Interviewer: A tryptophan stands out on one helix of our target, a nucleotidyltransferase domain-containing protein from Gammaproteobacteria. The binder is a 63-residue minibinder.

The target sequence, possibly a single domain, is: MNIINQCISFAQNDPDIAVLWLYGSQAKGTASAHSDYDFAIAFSVFKKDPWQQRLRPELLAEKWAEQLGVPSQKISIVDINQIPLPLAFSIISSGKVVLSKNTMRLIKEEQRISSMWEIDYQYHRRHYG

The starting binder is: SLSRKEKMLIFLNSLFIEYVKEFLRKLENPEEFGGETPEELIEKFIERYAGYLEMLEKIEAIR

Backbone model:
């Protein structure tokens, strides 16, 4: 019925999706009527074609928006493996896992991002201030 | 302002244009790139172009 539950259902039925996060204002409980729905995905397999890999989340967001009957900009999807580290860390720290079809993949991504964040933080302290 | 579909089209076409420029440069300077034959370069171009057309078709099918 609501948009979040419908998107969870879409992800449940999509074999390309291993993990789904909700983040941004919807996850924080600060959403207004004008707020977008911000999702992150760990896809089950990587695309060999970098152009298809780069555009896959955009194509999926359009598909979900169409299925929901909402404007295109209402749904945002990012690939957890293709975003800047600060955003990735924010998603695992302040976001919510709303679907996990592969718990080992979820743990792997959380460990990867947390480890990279620790290294980046130590580098910034030593080299920038 | 540009729609998400329009942004994806611009992005895809920009990538393909850069690929064509590099392909032409390799054809003109084969020694610079490790000696790929023109036939090998053309085969790779055909594969890339087929992939480009597939992606273009997917994006254009949006709404």

How are edits to the binder judged?

Designer: Each round is compared with the running best. All structures and outcomes come from computation, and none from experiment.

Interviewer: We begin with R48→L, in the binder's second helix. What happens?

Designer: The starting design has no reliable placement on the target, so the arginine has no contacts to describe. The edit is predicted to be advantageous and gives the new running best. L48 rests against target P50 and W51, the tryptophan, with a backbone hydrogen bond to W51. Leucine probably suits those rings better than a charged side chain does.

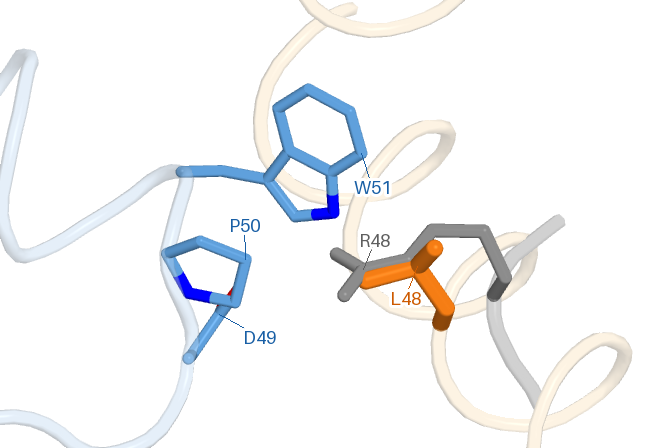
R48→L beside target D49, P50 and W51, with the old side chain gray, the new one orange and target residues blue. Dashes in these pictures mark polar contacts in a single prediction; the text goes by what most predictions agree on, which may be fewer bonds.

Interviewer: What about F16→H, in the first helix?

Designer: F16 lies against target W51. The edit is predicted to be damaging and is dropped. Histidine still meets W51, and binder R4 gains a hydrogen bond to target S72, but a smaller, more polar ring may cover the tryptophan less well.

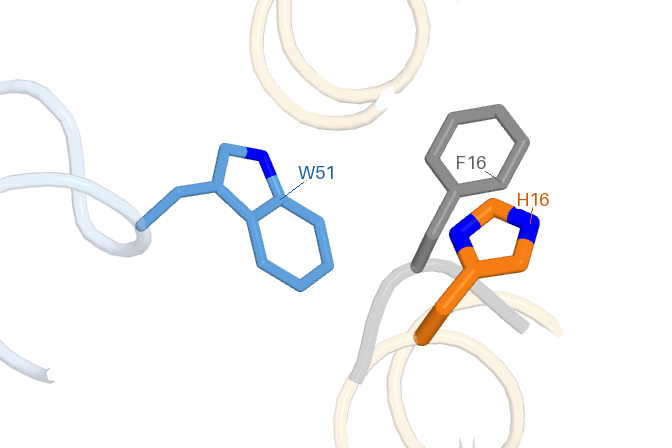
F16→H with target W51.

Interviewer: And M8→Y with L12→K, on the same helix?

Designer: M8 touches target E58 and L59, while L12 touches target W51 and L55. The pair is predicted to be severely damaging, leaving no dependable binding position. Tyrosine may crowd the interface, or lysine may bring charge into a greasy patch; this round cannot separate them.

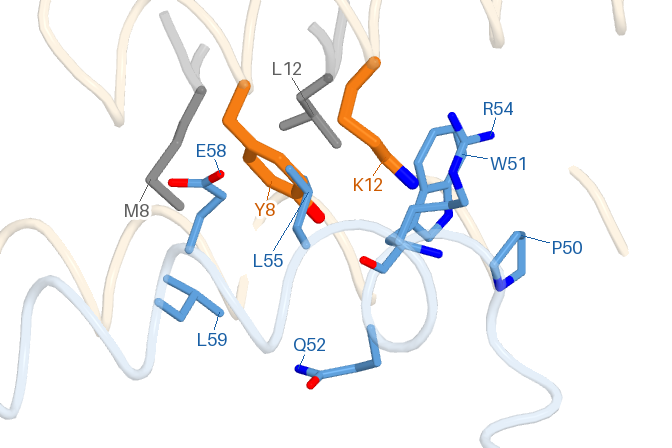
M8→Y and L12→K laid onto the earlier design's pose, near target W51, L55, E58 and L59.

Interviewer: How does R4→E fare?

Designer: Early in the first helix, R4 forms salt bridges with target E58 and E62, leans on A61 and E62, and hydrogen-bonds to the backbone of S72 and I75. Reversing its charge is predicted to be highly damaging. The binder cannot be placed reliably, plausibly because glutamate repels those acids and cannot donate the hydrogen bonds.

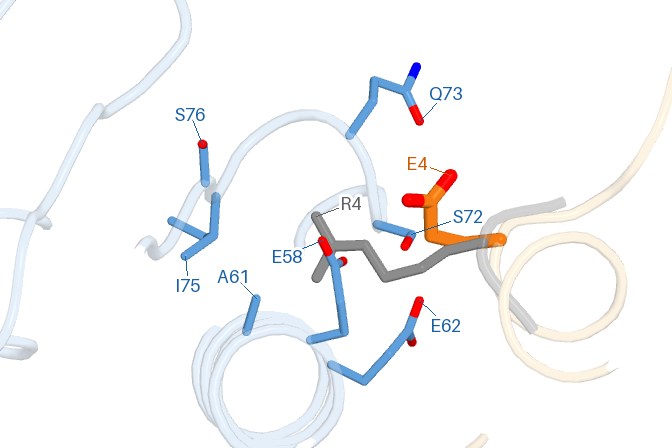
R4→E laid onto the earlier design's pose, near target E58, A61, E62, S72 and I75.

Interviewer: What of L12→F together with L15→K?

Designer: Both first-helix leucines contact target W51, with L12 also reaching target L55 and L15 reaching target R54. This combination is predicted to be severely damaging, and no convincing complex emerges. Phenylalanine could be too bulky, or lysine could be repelled by R54.

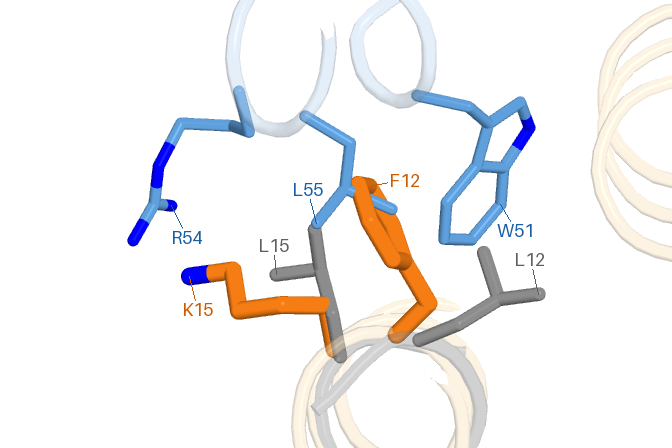
L12→F and L15→K laid onto the earlier design's pose, with target W51, R54 and L55.

Interviewer: Over on the second helix, what does K58→L do?

Designer: K58 only grazes target Q52. The edit is predicted to be tolerated, with no real change, so lysine stays. Leucine also just brushes Q52, suggesting that this position contributes little.

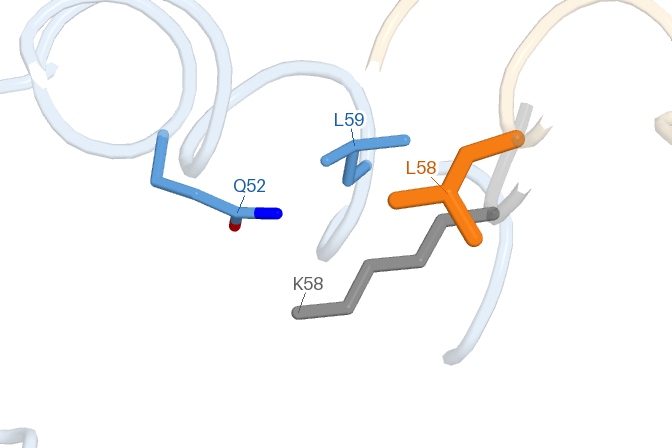
K58→L with target Q52 and L59.

Interviewer: This round combines F11→Y and I59→T, one on each helix.

Designer: F11 sits against target R54 and L55, and I59 lightly touches target L55 and L59. Together the edits are predicted to be damaging. The binder's placement becomes uncertain, so contacts offer no explanation, and neither edit can be blamed alone.

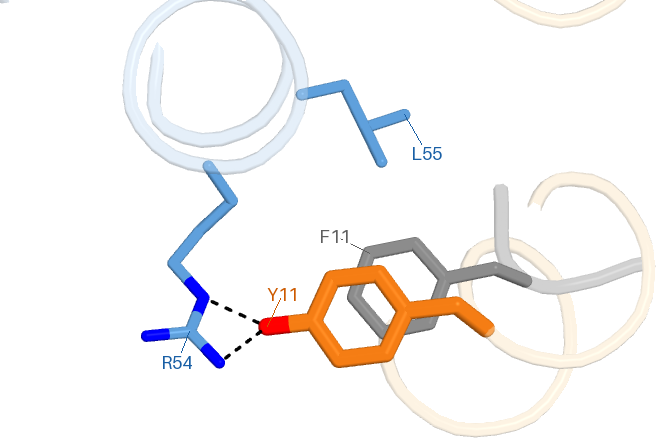
F11→Y with target R54 and L55.

Interviewer: What about L15→M with Y19→V, both in the first helix?

Designer: L15 contacts target W51 and R54, and Y19 contacts target P50 and W51. The pair is predicted to be advantageous and joins R48→L in the running best. Both new side chains rest on W51. Binder K58 gains contact with target L59, while binder L48 loses its packing against W51. Flexible methionine and compact valine may fit around the tryptophan more easily, though their separate effects are unknown.

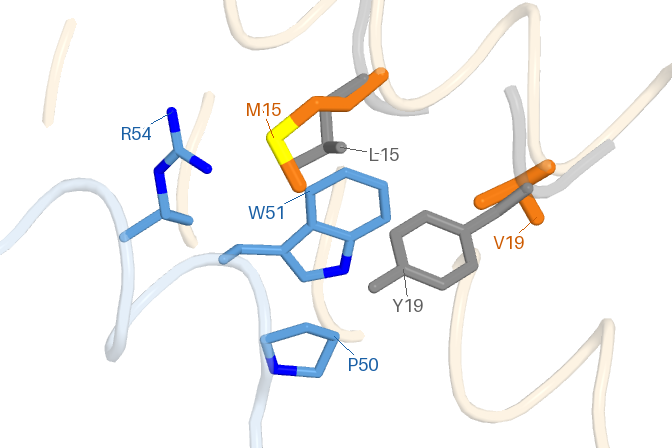
L15→M and Y19→V with target P50, W51 and R54.

Interviewer: Then M15→I?

Designer: M15 lies on target W51. Isoleucine is predicted to be damaging, so methionine remains. I15 touches both W51 and target R54, so lost contact does not explain it. Perhaps branching near the backbone makes for an awkward fit.

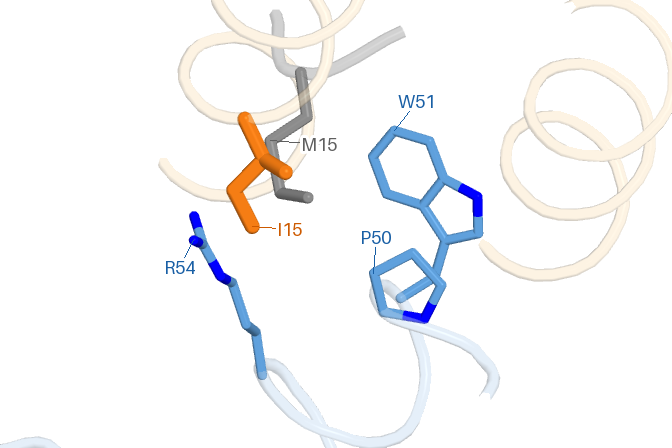
M15→I with target P50, W51 and R54.

Interviewer: How about F11→T?

Designer: F11 still rests on target R54 and L55. This edit is predicted to be strongly advantageous and is carried forward. Threonine keeps both contacts, and binder L48 regains its packing against target W51. Removing a large ring may let the helices settle more snugly.

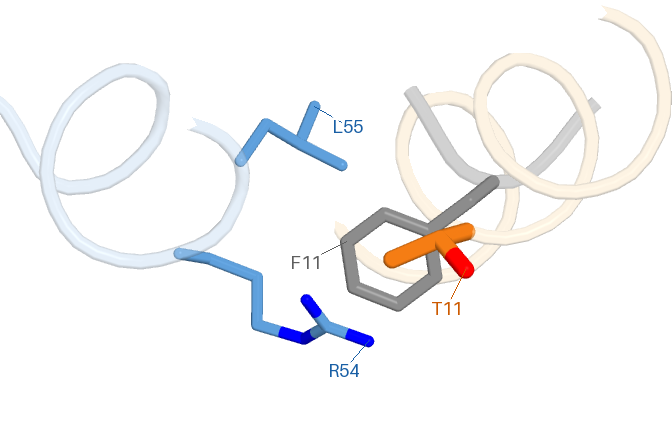
F11→T with target R54 and L55.

Interviewer: What happens with M8→N plus M55→G?

Designer: M8 now touches target L55, E58 and L59. Binder M55, in the second helix, spans target W51, Q52, L55 and L59. The pair is predicted to be severely damaging. N8 hydrogen-bonds to E58 but loses L59, and G55 only skims Q52 and L55. Among other shifts, binder R4 gains a salt bridge to target E58 but loses its hydrogen bond to A61, and binder T11 leaves target L55. Lost hydrophobic packing is a likely cause, and glycine may weaken the helix, but neither edit is isolated.

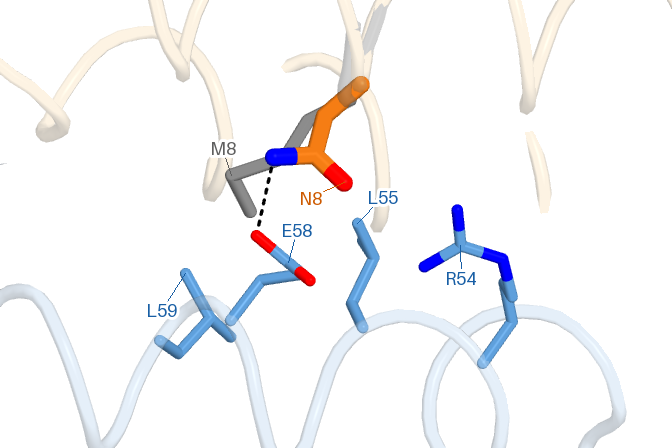
M8→N with target R54, L55, E58 and L59.

Interviewer: And R4→H alongside K58→R?

Designer: R4 lies along target E58, A61 and E62, forms a salt bridge with E62, and hydrogen-bonds to A61, S72 and I75. K58 here just grazes target Q52. The edits are predicted to be damaging. H4 touches E58, E62 and S72 without those polar bonds, while R58 meets target L59. Losing the R4 network seems the likelier cause, although the edits come together.

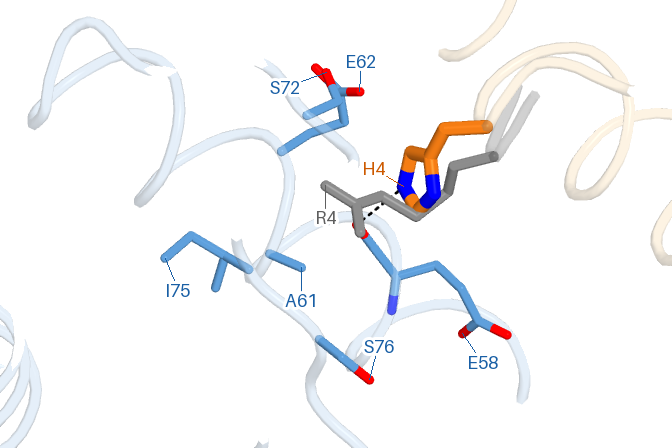
R4→H with target E58, A61, E62, S72 and I75.

Interviewer: What does M8→W do?

Designer: M8 nestles among target L55, E58 and L59. Tryptophan there is predicted to be highly damaging. It contacts E58, L59 and E62 but misses L55, and binder R4 loses its packing on target E58 and A61 and its hydrogen bond to A61. The large ring probably pushes the arginine aside.

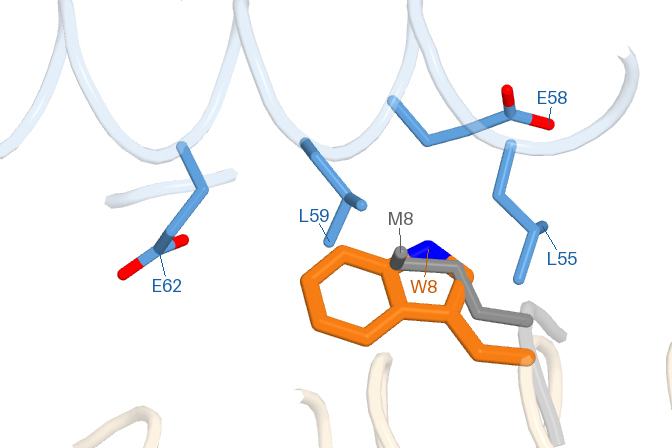
M8→W with target L55, E58, L59 and E62.

Interviewer: How does F16→Q compare with the running best?

Designer: F16 covers part of target W51, and the edit is predicted to be severely damaging. Glutamine still reaches W51, but binder L48 stops packing there, binder R4 loses its hydrogen bond to target A61, and binder E54 nears the like-charged target D49. As with histidine, a polar side chain seems a poor substitute for the phenyl ring.

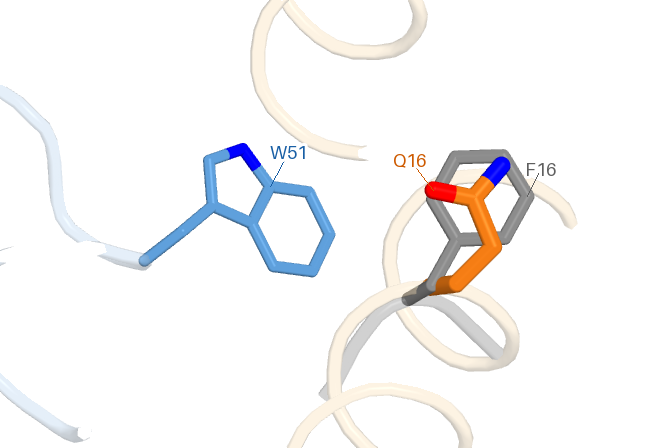
F16→Q with target W51.

Interviewer: What about L56→K, in the second helix?

Designer: L56 makes no lasting contact with the target. Lysine is predicted to be tolerated, leaving things about level, and is not adopted. It has no steady contact either, which probably explains the indifference.

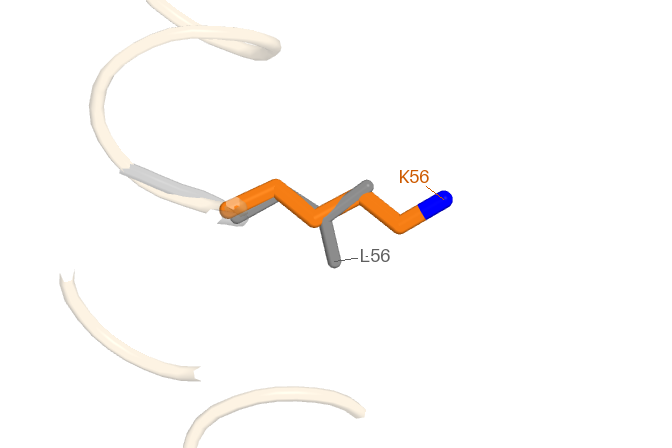
L56→K, with no target residue close enough to be drawn.

Interviewer: And Y52→W, on that helix too?

Designer: Binder Y52 leans on target W51. The swap is predicted to be tolerated, without clear gain, so tyrosine stays. Tryptophan keeps the contact, while binder E54 approaches target D49. Either aromatic side chain appears to serve.

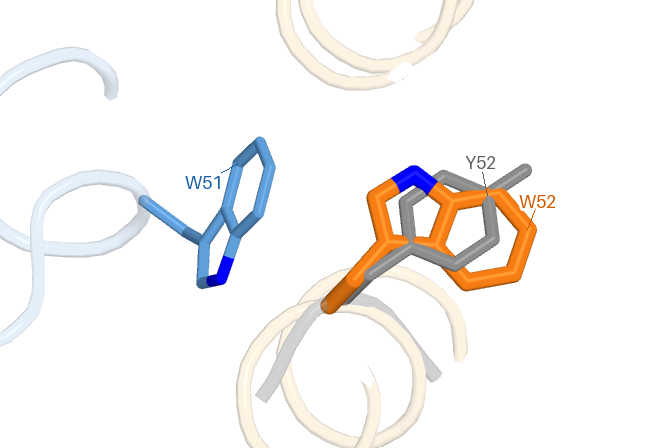
Y52→W with target W51.

Interviewer: What comes of I62→H?

Designer: I62, in a loop at the binder's end, rests against target E62. Histidine is predicted to be damaging. It only brushes target L59 and E62, and binder R4 loses its hydrogen bond to the backbone of target A61. Isoleucine may help steady this end of the interface.

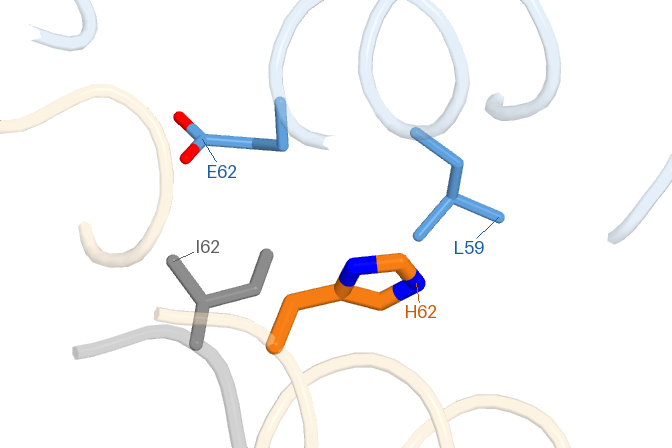
I62→H with target L59 and E62.

Interviewer: How about G51→M, in the second helix?

Designer: Binder G51 scarcely meets target W51. Methionine is predicted to be tolerated, an essentially neutral edit that is not kept. It reaches target D49 and W51. Binder L12 gains a backbone hydrogen bond to W51 as binder L48 loses its own, L12 leaves target L55, and binder E54 nears D49. The gains and losses may cancel.

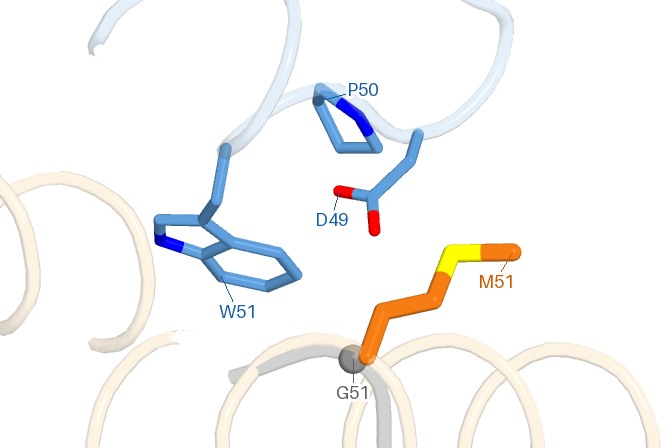
G51→M with target D49, P50 and W51.

Interviewer: And L12→I?

Designer: L12 contacts target W51 and L55. Isoleucine is predicted to be tolerated, making little difference, and leucine is retained. Both contacts persist, although binder L48 loses its packing on W51. A hydrophobic side chain of the same size seems sufficient.

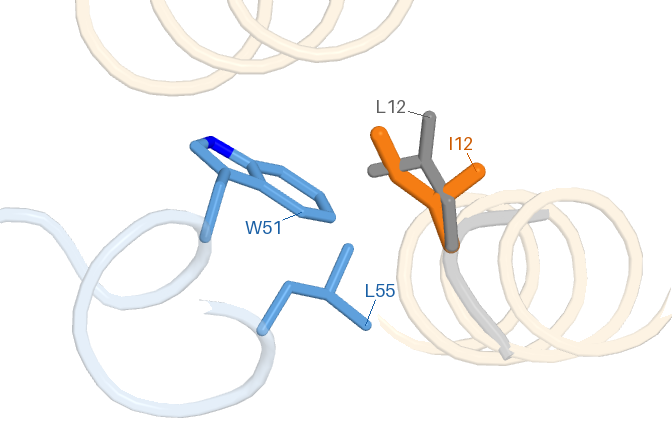
L12→I with target W51 and L55.

Interviewer: Which design comes out best overall?

Designer: The one carrying F11→T, L15→M, Y19→V and R48→L. Together these are predicted to be strongly advantageous over the start, and the interface is modelled with confidence.

Its sequence is: SLSRKEKMLITLNSMFIEVVKEFLRKLENPEEFGGETPEELIEKFIELYAGYLEMLEKIEAIR

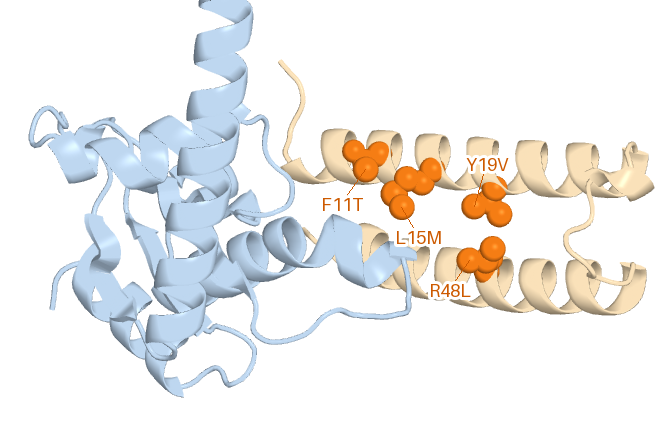
The whole final complex, with the target pale blue, the binder pale orange and side chains that differ from the start as orange spheres.

Interviewer: So what does this target want from a binder?

Designer: The predictions favor a hydrophobic cradle around target W51, built from binder L12, M15, F16 and V19 on the first helix and L48, Y52 and M55 on the second. They prefer leucine to arginine at position 48, methionine to isoleucine at 15, and phenylalanine to histidine or glutamine at 16. Position 12 accepts leucine or isoleucine, and 52 accepts tyrosine or tryptophan.

Further along, they favor methionines at binder positions 8 and 55 over target L55 and L59, and a small threonine at 11 against target R54 and L55. At the acidic end they favor arginine at binder position 4, pairing with target E62 and hydrogen-bonding to the backbone of A61, S72 and I75, with binder I62 also resting on E62.

For predicted binding, the things to avoid are a negative charge at binder position 4, a bulky ring at 8 or 11, and polar replacements at 16 or 62. Lysine at 12 or 15 and glycine at 55 also look unfavorable, though that evidence comes only from paired edits.